# Nanobody variants against a DUF4279 domain-containing protein

The nanobody covered a largely helical surface of its target, a DUF4279 domain-containing protein. Leucine, valine and phenylalanine side chains formed a nonpolar patch there, accompanied by charged and polar residues from the helices and nearby loops.

Target sequence: MGKISNDVNLRFCIWDYEDITHEDITNLLGIKPYKIYVKGEKMNPKFNRVSKSNAWILGTPYENKDDFNNQMDKILDVLEPKIFVLKELSERYYCEFSCAIFLNNREESTPWIHLSKRYNDFIRKVNVEFDIDIYYPSLD

Starting nanobody: QLQLVESGGGLVQAGGSLRLSCTASGSAKSMGWFRQGPGKEREFVAVIFVPIGLDYYVDSVKGRFTISRDNAKNTLYLQMNSLKSEDTAVYYCAATFGFVDEWTYWGKGTRVTVSS

Here is the predicted structure of the unmutated complex.
Amino acid sequence: MGKISNDVNLRFCIWDYEDITHEDITNLLGIKPYKIYVKGEKMNPKFNRVSKSNAWILGTPYENKDDFNNQMDKILDVLEPKIFVLKELSERYYCEFSCAIFLNNREESTPWIHLSKRYNDFIRKVNVEFDIDIYYPSLD
Amino acid sequence: QLQLVESGGGLVQAGGSLRLSCTASGSAKSMGWFRQGPGKEREFVAVIFVPIGLDYYVDSVKGRFTISRDNAKNTLYLQMNSLKSEDTAVYYCAATFGFVDEWTYWGKGTRVTVSS
């Protein structure tokens, strides 16, 4: 049996809206979110941590281990056609790319992260921050 | 079931102004204006999400056109300033209760001709 592989997960998130609903954001973008968080409710039913804010989250499903660039391309494929409304949402609400890196296996290469010209062009049009969290779940 | 009736189209000189109106038989959260120029496909012009007044525009009209809504009259407006010949088109009012790229309700259109 092999060890759990290193992993990277990328999400685009809209946070902190209170004057519109999750459904309003979904309808405005024409995009079904991967996940939502509701302020004051559990973020995961198995744990007691509650969300401090509303969130609308677009991500790529875990089916195969996609690299960071493929995940970014898939997210931008969905977001770029919506740039006009997305720009307006980003000026009203906090938007971020959230990148989680899981270093589960020291014998594998670390994930490669490249922020392309396509990404640079996108962030010139949309007010979005980039957040990175690196996790070392256990040491061998 | 939602009926949309446009008015206010006409002939106007380049650089001039025109205000289009769209009277709705009911309320929708998202309303917008689209246009179809001669020999061209219908294109997005402006959208308003009424509950919070969020609006957005195609780049070619930004700063010249203003979308607005009078909630008491169920009337959508498009104020068109600094008109150009490329603004010549049939203008359509549209509405949706769902996704903004699935516009369900359309008016019959009002013609705007911008002469040089």
């Amino acid at each position: 049996m092999g060890k759990i592989s290193n992993d990277v997960n990328l999400r685009f998130c809209i946070w902190d809206y209170e004057d519109i609903t999750h459904e309003d954001i979904t309808n405005l973008l024409g995009i079904k979110p991967y996940k939502i968080y509701v302020k004051g409710e559990k973020m995961n039913p198995k744990f007691n941590r509650v969300s401090k804010s509303n969130a609308w989250i677009l991500g790529t499903p875990y089916e195969n281990k996609d690299d960071f660039n493929n995940q970014m391309d898939k997210i931008l494929d969905v977001l770029e056609p919506k740039i006009f409304v997305l720009k307006e949402l980003s000026e009203r609400y906090y938007c971020e790319f959230s990148c989680a890196i899981f270093l589960n296996n020291r014998e594998e290469s670390t994930p490669w992260i490249h922020l392309s010209k396509r990404y640079n062009d996108f962030i010139r049009k949309v007010n979005v921050e980039f957040d990175i969290d690196i996790y070392y779940p256990s040491l061998d | 079931q939602l009926q949309l009736v446009e008015s206010g189209g006409g002939l106007v000189q380049a650089g001039g102004s025109l205000r289009l109106s769209c009277t709705a038989s009911g309320s929708a959260k998202s309303m917008g204006w689209f246009r179809q120029g001669p020999g061209k496909e219908r294109e997005f012009v402006a959208v308003i999400f009424v509950p919070i007044g969020l609006d957005y525009y195609v780049d070619s009209v930004k700063g010249r056109f203003t979308i607005s809504r009078d909630n008491a009259k169920n009337t959508l407006y498009l104020q068109m300033n600094s008109l150009k010949s490329e603004d010549t088109a049939v203008y359509y009012c549209a509405a949706t209760f769902g996704f903004v790229d699935e516009w369900t309700y359309w008016g019959k259109g009002t013609r705007v001709t911008v002469s040089s």

Residues were numbered sequentially along each chain, not by an antibody scheme. At the start, binder Phe49, Ile52, Phe99 and Val100 lay against the target stretch from Asp19 to Gly30, while binder Phe44, Leu54, Tyr56 and Asp59 met the helix from Phe84 to Arg92. Binder Lys29 and Asp101 formed salt bridges with target Asp24 and Lys82, respectively.

All structures and binding outcomes were computed, and none was measured. Each mutant was built on the running best, initially the starting nanobody.

## 1. p.Tyr56Lys and p.Phe99Thr

Given p.Tyr56Lys and p.Phe99Thr, the model expected greatly diminished binding. Binder Tyr56 had rested on target Phe84 and Val85, and binder Phe99 on target Thr26, Asn27 and Gly30. The mutant could not be placed reliably. A charge beside nonpolar residues was a plausible cost, but the edits were not separated.

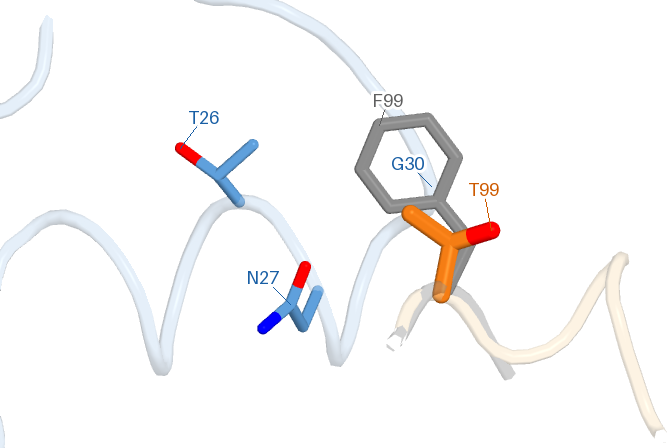
p.Phe99Thr laid onto the earlier pose, with the old side chain gray, the new one orange, and target Thr26, Asn27 and Gly30 blue. Here and below, any dashes link polar atoms that lie close in one sampled model; the text counts only contacts that most of the models share.

## 2. p.Phe99Asn

The predicted affinity of the p.Phe99Asn mutant came out ahead of the running best. Asparagine only grazed target Asn27 and Gly30, where the ring had packed, so the contacts did not explain the gain. A small polar residue may have suited this polar stretch better. The edit was carried forward.

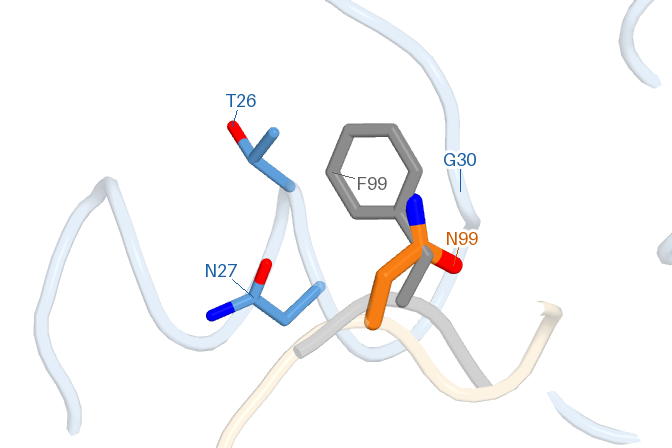
p.Phe99Asn beside target Thr26, Asn27 and Gly30.

## 3. p.Asp101Arg

Bearing p.Asp101Arg, the binder was predicted to bind far less strongly. The aspartate had formed a salt bridge with target Lys82, and no dependable complex emerged with arginine. The edit probably turned an attraction into a repulsion.

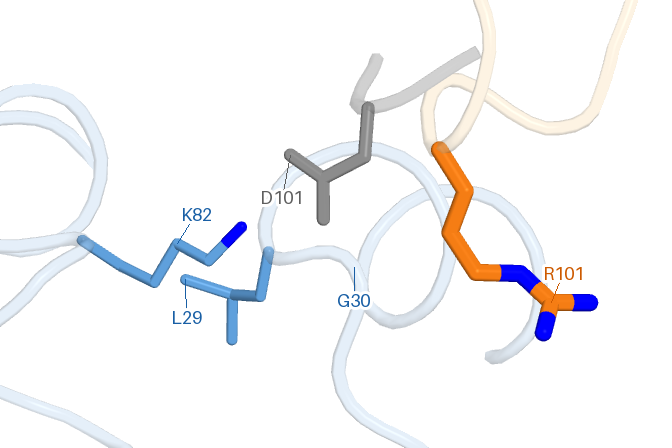
p.Asp101Arg laid onto the earlier pose near target Leu29, Gly30 and Lys82.

## 4. p.Ser30Gly

With p.Ser30Gly, the binder was expected to bind much less tightly. The serine had only brushed target Leu28, yet the mutant's placement became uncertain. So faint a contact offered little explanation, though glycine may have loosened the loop carrying binder Lys29.

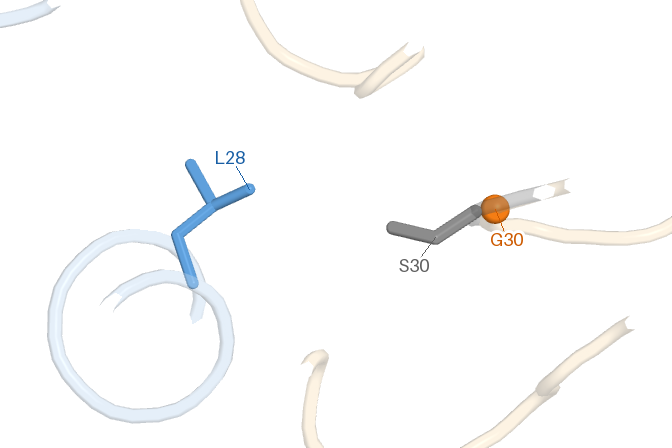
p.Ser30Gly laid onto the earlier pose near target Leu28.

## 5. p.Gly98Lys and p.Val100Ile

The computed effect of p.Gly98Lys with p.Val100Ile on binding was unfavorable. Like valine, binder Ile100 formed a backbone-to-backbone hydrogen bond with target Asn27 and leaned on target Leu28. Binder position 98 still only skimmed target Asn27. These unchanged contacts left the decline unexplained.

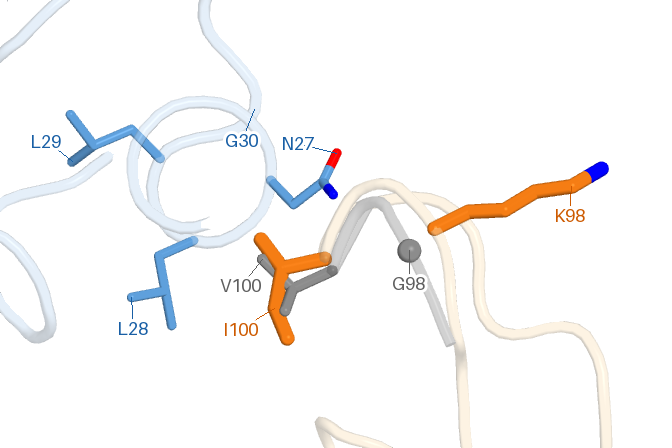
p.Val100Ile and p.Gly98Lys beside target Asn27, Leu28, Leu29 and Gly30.

## 6. p.Asp55Ile

The edit p.Asp55Ile left the binder's modelled hold about as it was. Both side chains made only glancing contact with target Glu88, suggesting that the interface depended little on this acid. The edit was not kept.

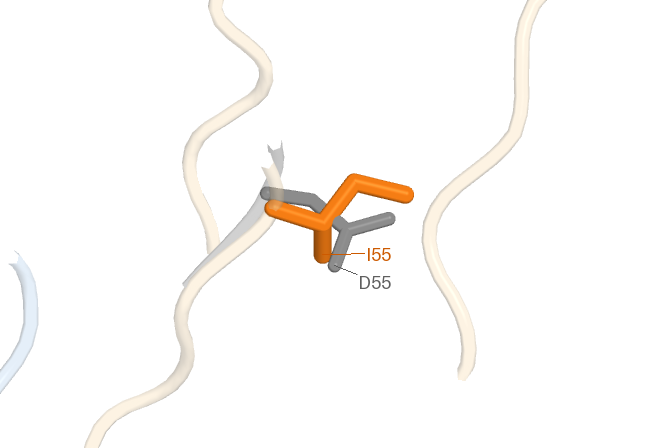
p.Asp55Ile, with no target residue close enough to be drawn.

## 7. p.Leu54Asn and p.Gly98Asn

Given p.Leu54Asn and p.Gly98Asn, the model expected sharply reduced binding. Binder Leu54 had nestled against target Glu88, Leu89 and Arg92, whereas binder Gly98 had scarcely reached target Asn27. The mutant had no trustworthy binding position. An amide would probably fit poorly against leucine and the carbon stems of charged side chains, but losing the glycine could also have mattered.

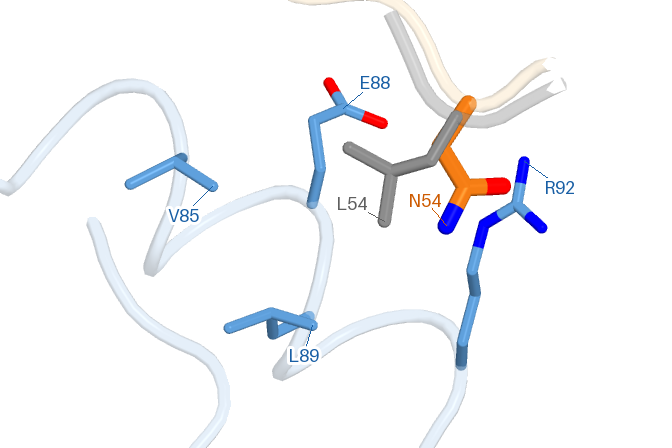
p.Leu54Asn laid onto the earlier pose near target Val85, Glu88, Leu89 and Arg92.

## 8. p.Ile52Thr

The predicted affinity of the p.Ile52Thr mutant fell far behind the running best. Isoleucine had packed against the target's loop residues Asp19 and Ile20, and the mutant could not be positioned with confidence. Threonine kept the branched shape but was smaller and more polar, which may have weakened that packing.

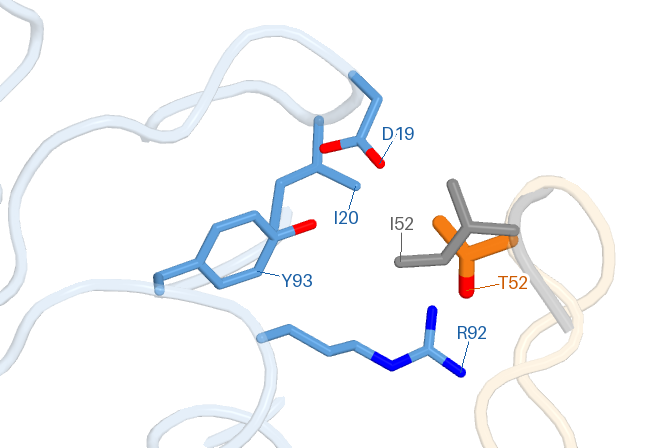
p.Ile52Thr laid onto the earlier pose near target Asp19, Ile20, Arg92 and Tyr93.

## 9. p.Ile52Thr and p.Val100Thr

Bearing p.Ile52Thr and p.Val100Thr, the binder was predicted to bind much more weakly. Besides replacing the isoleucine against target Asp19 and Ile20, the pair put a hydroxyl where valine had met target Leu28. No reliable complex resulted. Since p.Ile52Thr alone had done likewise, the effect of p.Val100Thr could not be judged.

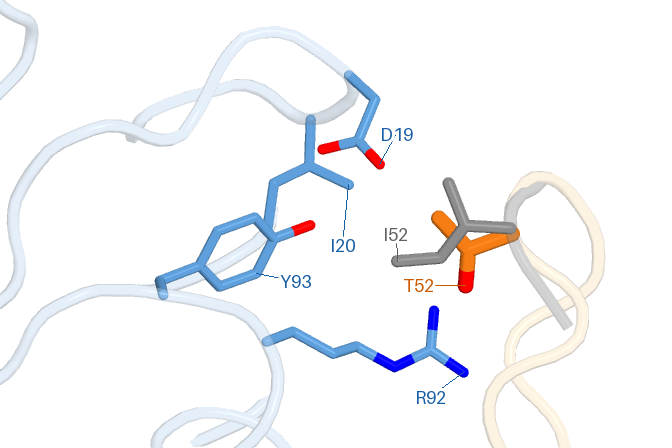
p.Ile52Thr from the double mutant, laid onto the earlier pose near target Asp19, Ile20, Arg92 and Tyr93.

## 10. p.Ile52Tyr

With p.Ile52Tyr, the binder was expected to bind far less tightly. Its position on the target was too uncertain to assign new contacts. The bulky ring may not have fitted where isoleucine had lain against target Asp19 and Ile20.

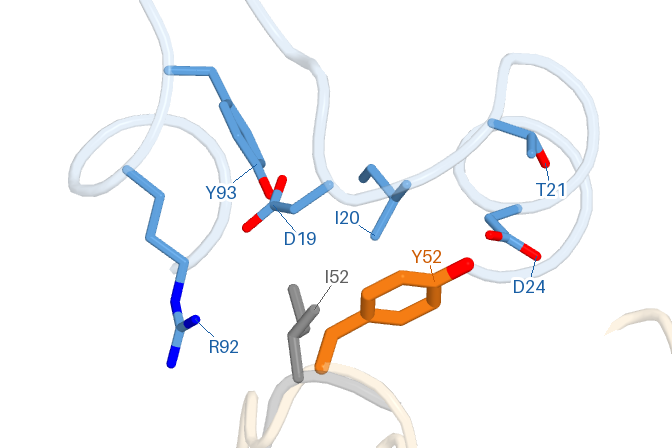
p.Ile52Tyr laid onto the earlier pose near target Asp19, Ile20, Thr21, Asp24, Arg92 and Tyr93.

## 11. p.Asp101Trp

For p.Asp101Trp, the computed effect on binding was unfavorable. Tryptophan hydrogen-bonded to the backbone of target Leu28 and Leu29 and packed against target Leu29, Lys82 and Val85. However, the salt bridge disappeared, binder Leu54 lost its packing against target Leu89, and binder Asp59 came away from target Phe84. The new contacts apparently did not repay those losses.

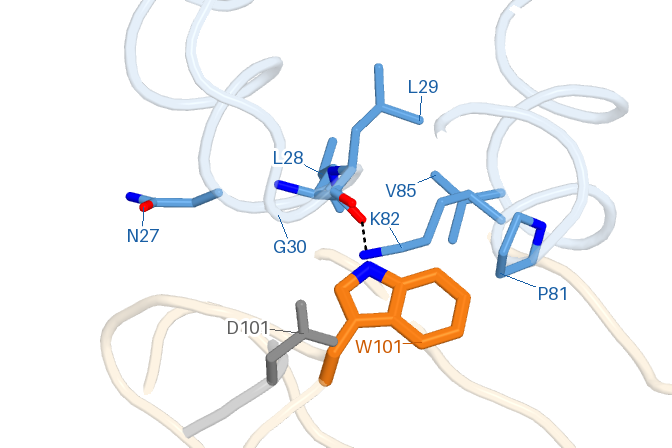
p.Asp101Trp among target residues including Leu28, Leu29, Lys82 and Val85.

## 12. p.Ile52Leu

The edit p.Ile52Leu left the binder's predicted hold far looser. No dependable arrangement replaced isoleucine's packing against target Asp19 and Ile20. Leucine has the same size and is also nonpolar, so, taken with threonine and tyrosine, it suggested that the site needed isoleucine's particular shape as well as its chemistry.

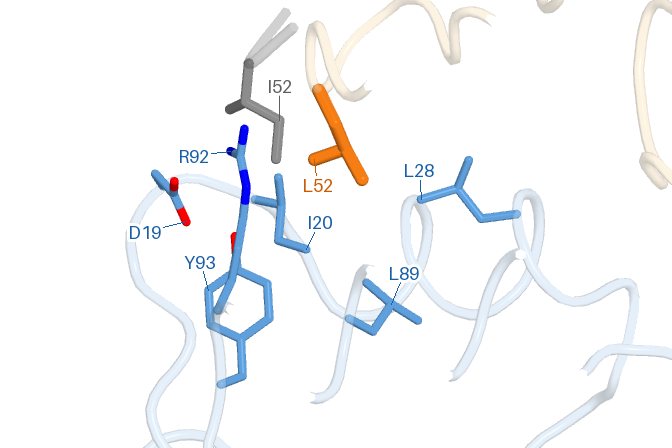
p.Ile52Leu with target Asp19, Ile20, Leu28, Leu89, Arg92 and Tyr93.

## 13. p.Asp55Arg and p.Phe97Asn

Given p.Asp55Arg and p.Phe97Asn, the model expected improved binding. Binder Arg55, like the aspartate, only grazed target Glu88. Binder Asn97 lightly touched target Asn27, whereas phenylalanine had made no lasting contact. Elsewhere, binder Ile52 gained packing against target Arg92, and binder Asn99 gained a backbone hydrogen bond to target Asn27.

A positive charge near the glutamate may have helped, as may a resettling of the loop around binder Asn97, but neither edit was tested alone. Both were carried forward.

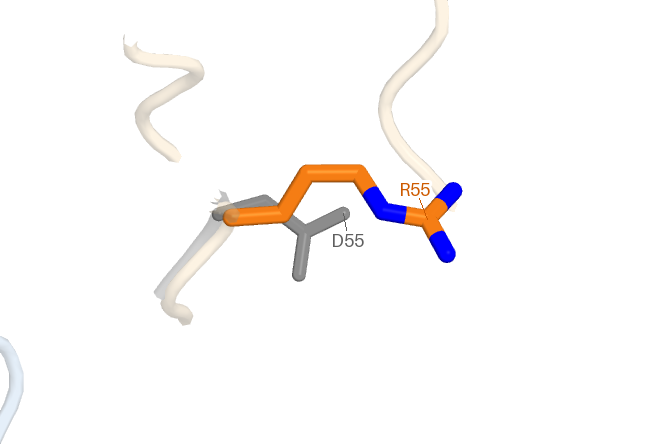
p.Asp55Arg, with no target residue near enough to be drawn.

## 14. p.Arg55Thr and p.Val100Pro

The predicted affinity of the mutant with p.Arg55Thr and p.Val100Pro came out far behind the running best. Binder Thr55 kept a faint contact with target Glu88. Proline packed against target Asn27 and Leu28, but the backbone hydrogen bonds from binder positions 99 and 100 to target Asn27 vanished. Proline's lack of an amide hydrogen offered a likely reason, although removing the arginine could have contributed.

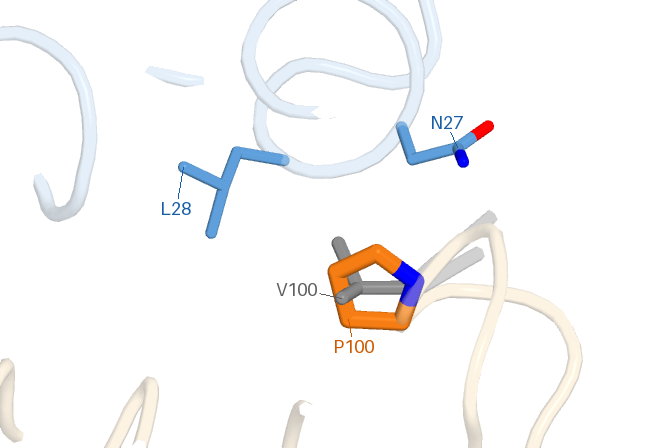
p.Val100Pro beside target Asn27 and Leu28.

## 15. p.Gly98Lys

Bearing p.Gly98Lys alone, the binder was predicted to bind less strongly. Lysine, like glycine, hardly met target Asn27, so the contacts gave no reason. The loop may have relied on glycine's backbone freedom. This edit could therefore have accounted for the decline in mutant 5, though that had a different background.

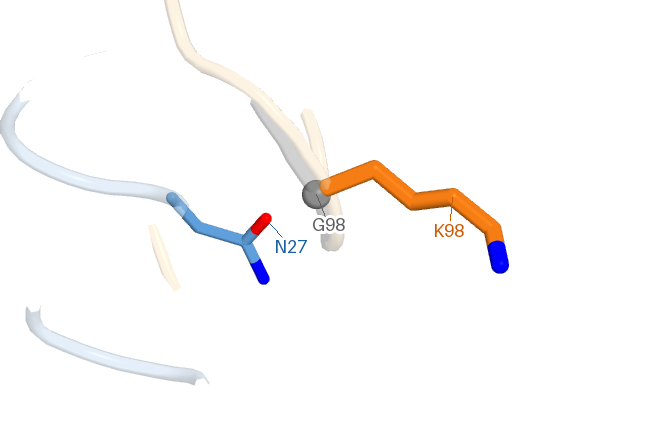
p.Gly98Lys beside target Asn27.

## 16. p.Ser30Tyr and p.Gly98Ala

With p.Ser30Tyr and p.Gly98Ala, the binder was expected to bind much less tightly. The serine and glycine had only brushed target Leu28 and Asn27, respectively, and the mutant found no reliable placement. Either replacement might have disturbed a binding loop's shape.

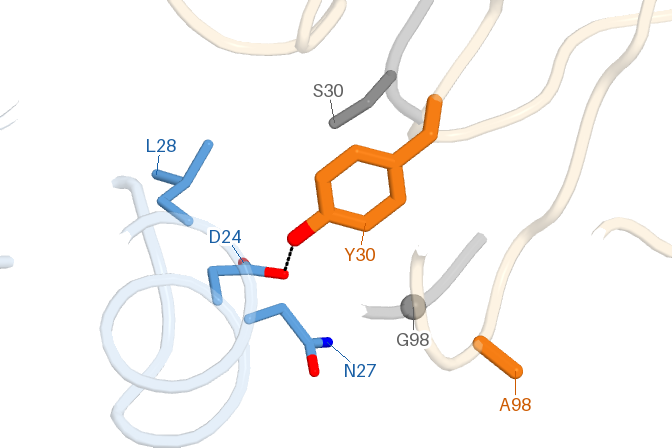
p.Ser30Tyr and p.Gly98Ala laid onto the earlier pose near target Asp24, Asn27 and Leu28.

## The overall best

Mutant 13, carrying p.Asp55Arg, p.Phe97Asn and p.Phe99Asn, ranked highest, with predicted binding far better than the start.

Final sequence: QLQLVESGGGLVQAGGSLRLSCTASGSAKSMGWFRQGPGKEREFVAVIFVPIGLRYYVDSVKGRFTISRDNAKNTLYLQMNSLKSEDTAVYYCAATNGNVDEWTYWGKGTRVTVSS

Its interface was modelled with moderate confidence. It retained the starting salt bridges but placed binder Lys62 near the like-charged target Lys87.

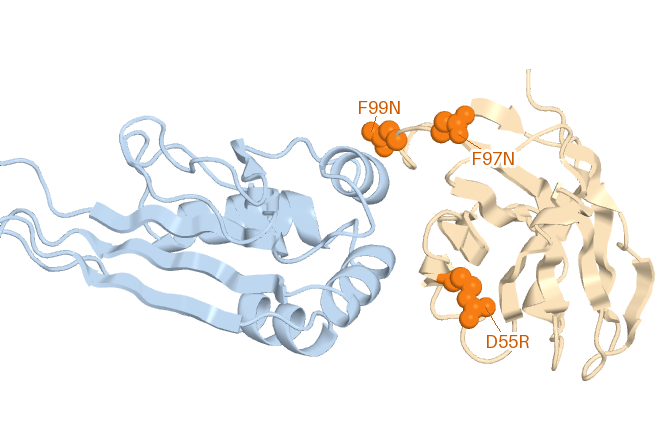
The whole final complex, with the target pale blue, the binder pale orange and side chains that differ from the start as orange spheres.

## What this target wanted from a binder

The predictions favored isoleucine at binder position 52, against target Asp19, Ile20 and Arg92, and an acid at binder position 101, opposite target Lys82. Less directly, paired edits supported a nonpolar Leu54 and a residue such as valine at binder position 100, able to cover target Leu28 while bonding to the target Asn27 backbone. Binder Phe44, Phe49 and Tyr56 supplied aromatic packing and Lys29 a salt bridge, though none was tested alone.

At the binder's periphery, the predictions favored Asn99, the combination of Arg55 and Asn97, and keeping Ser30 and Gly98. They argued against even a conservative swap of Ile52, against arginine or tryptophan at 101 and lysine at 98, and probably against proline at 100.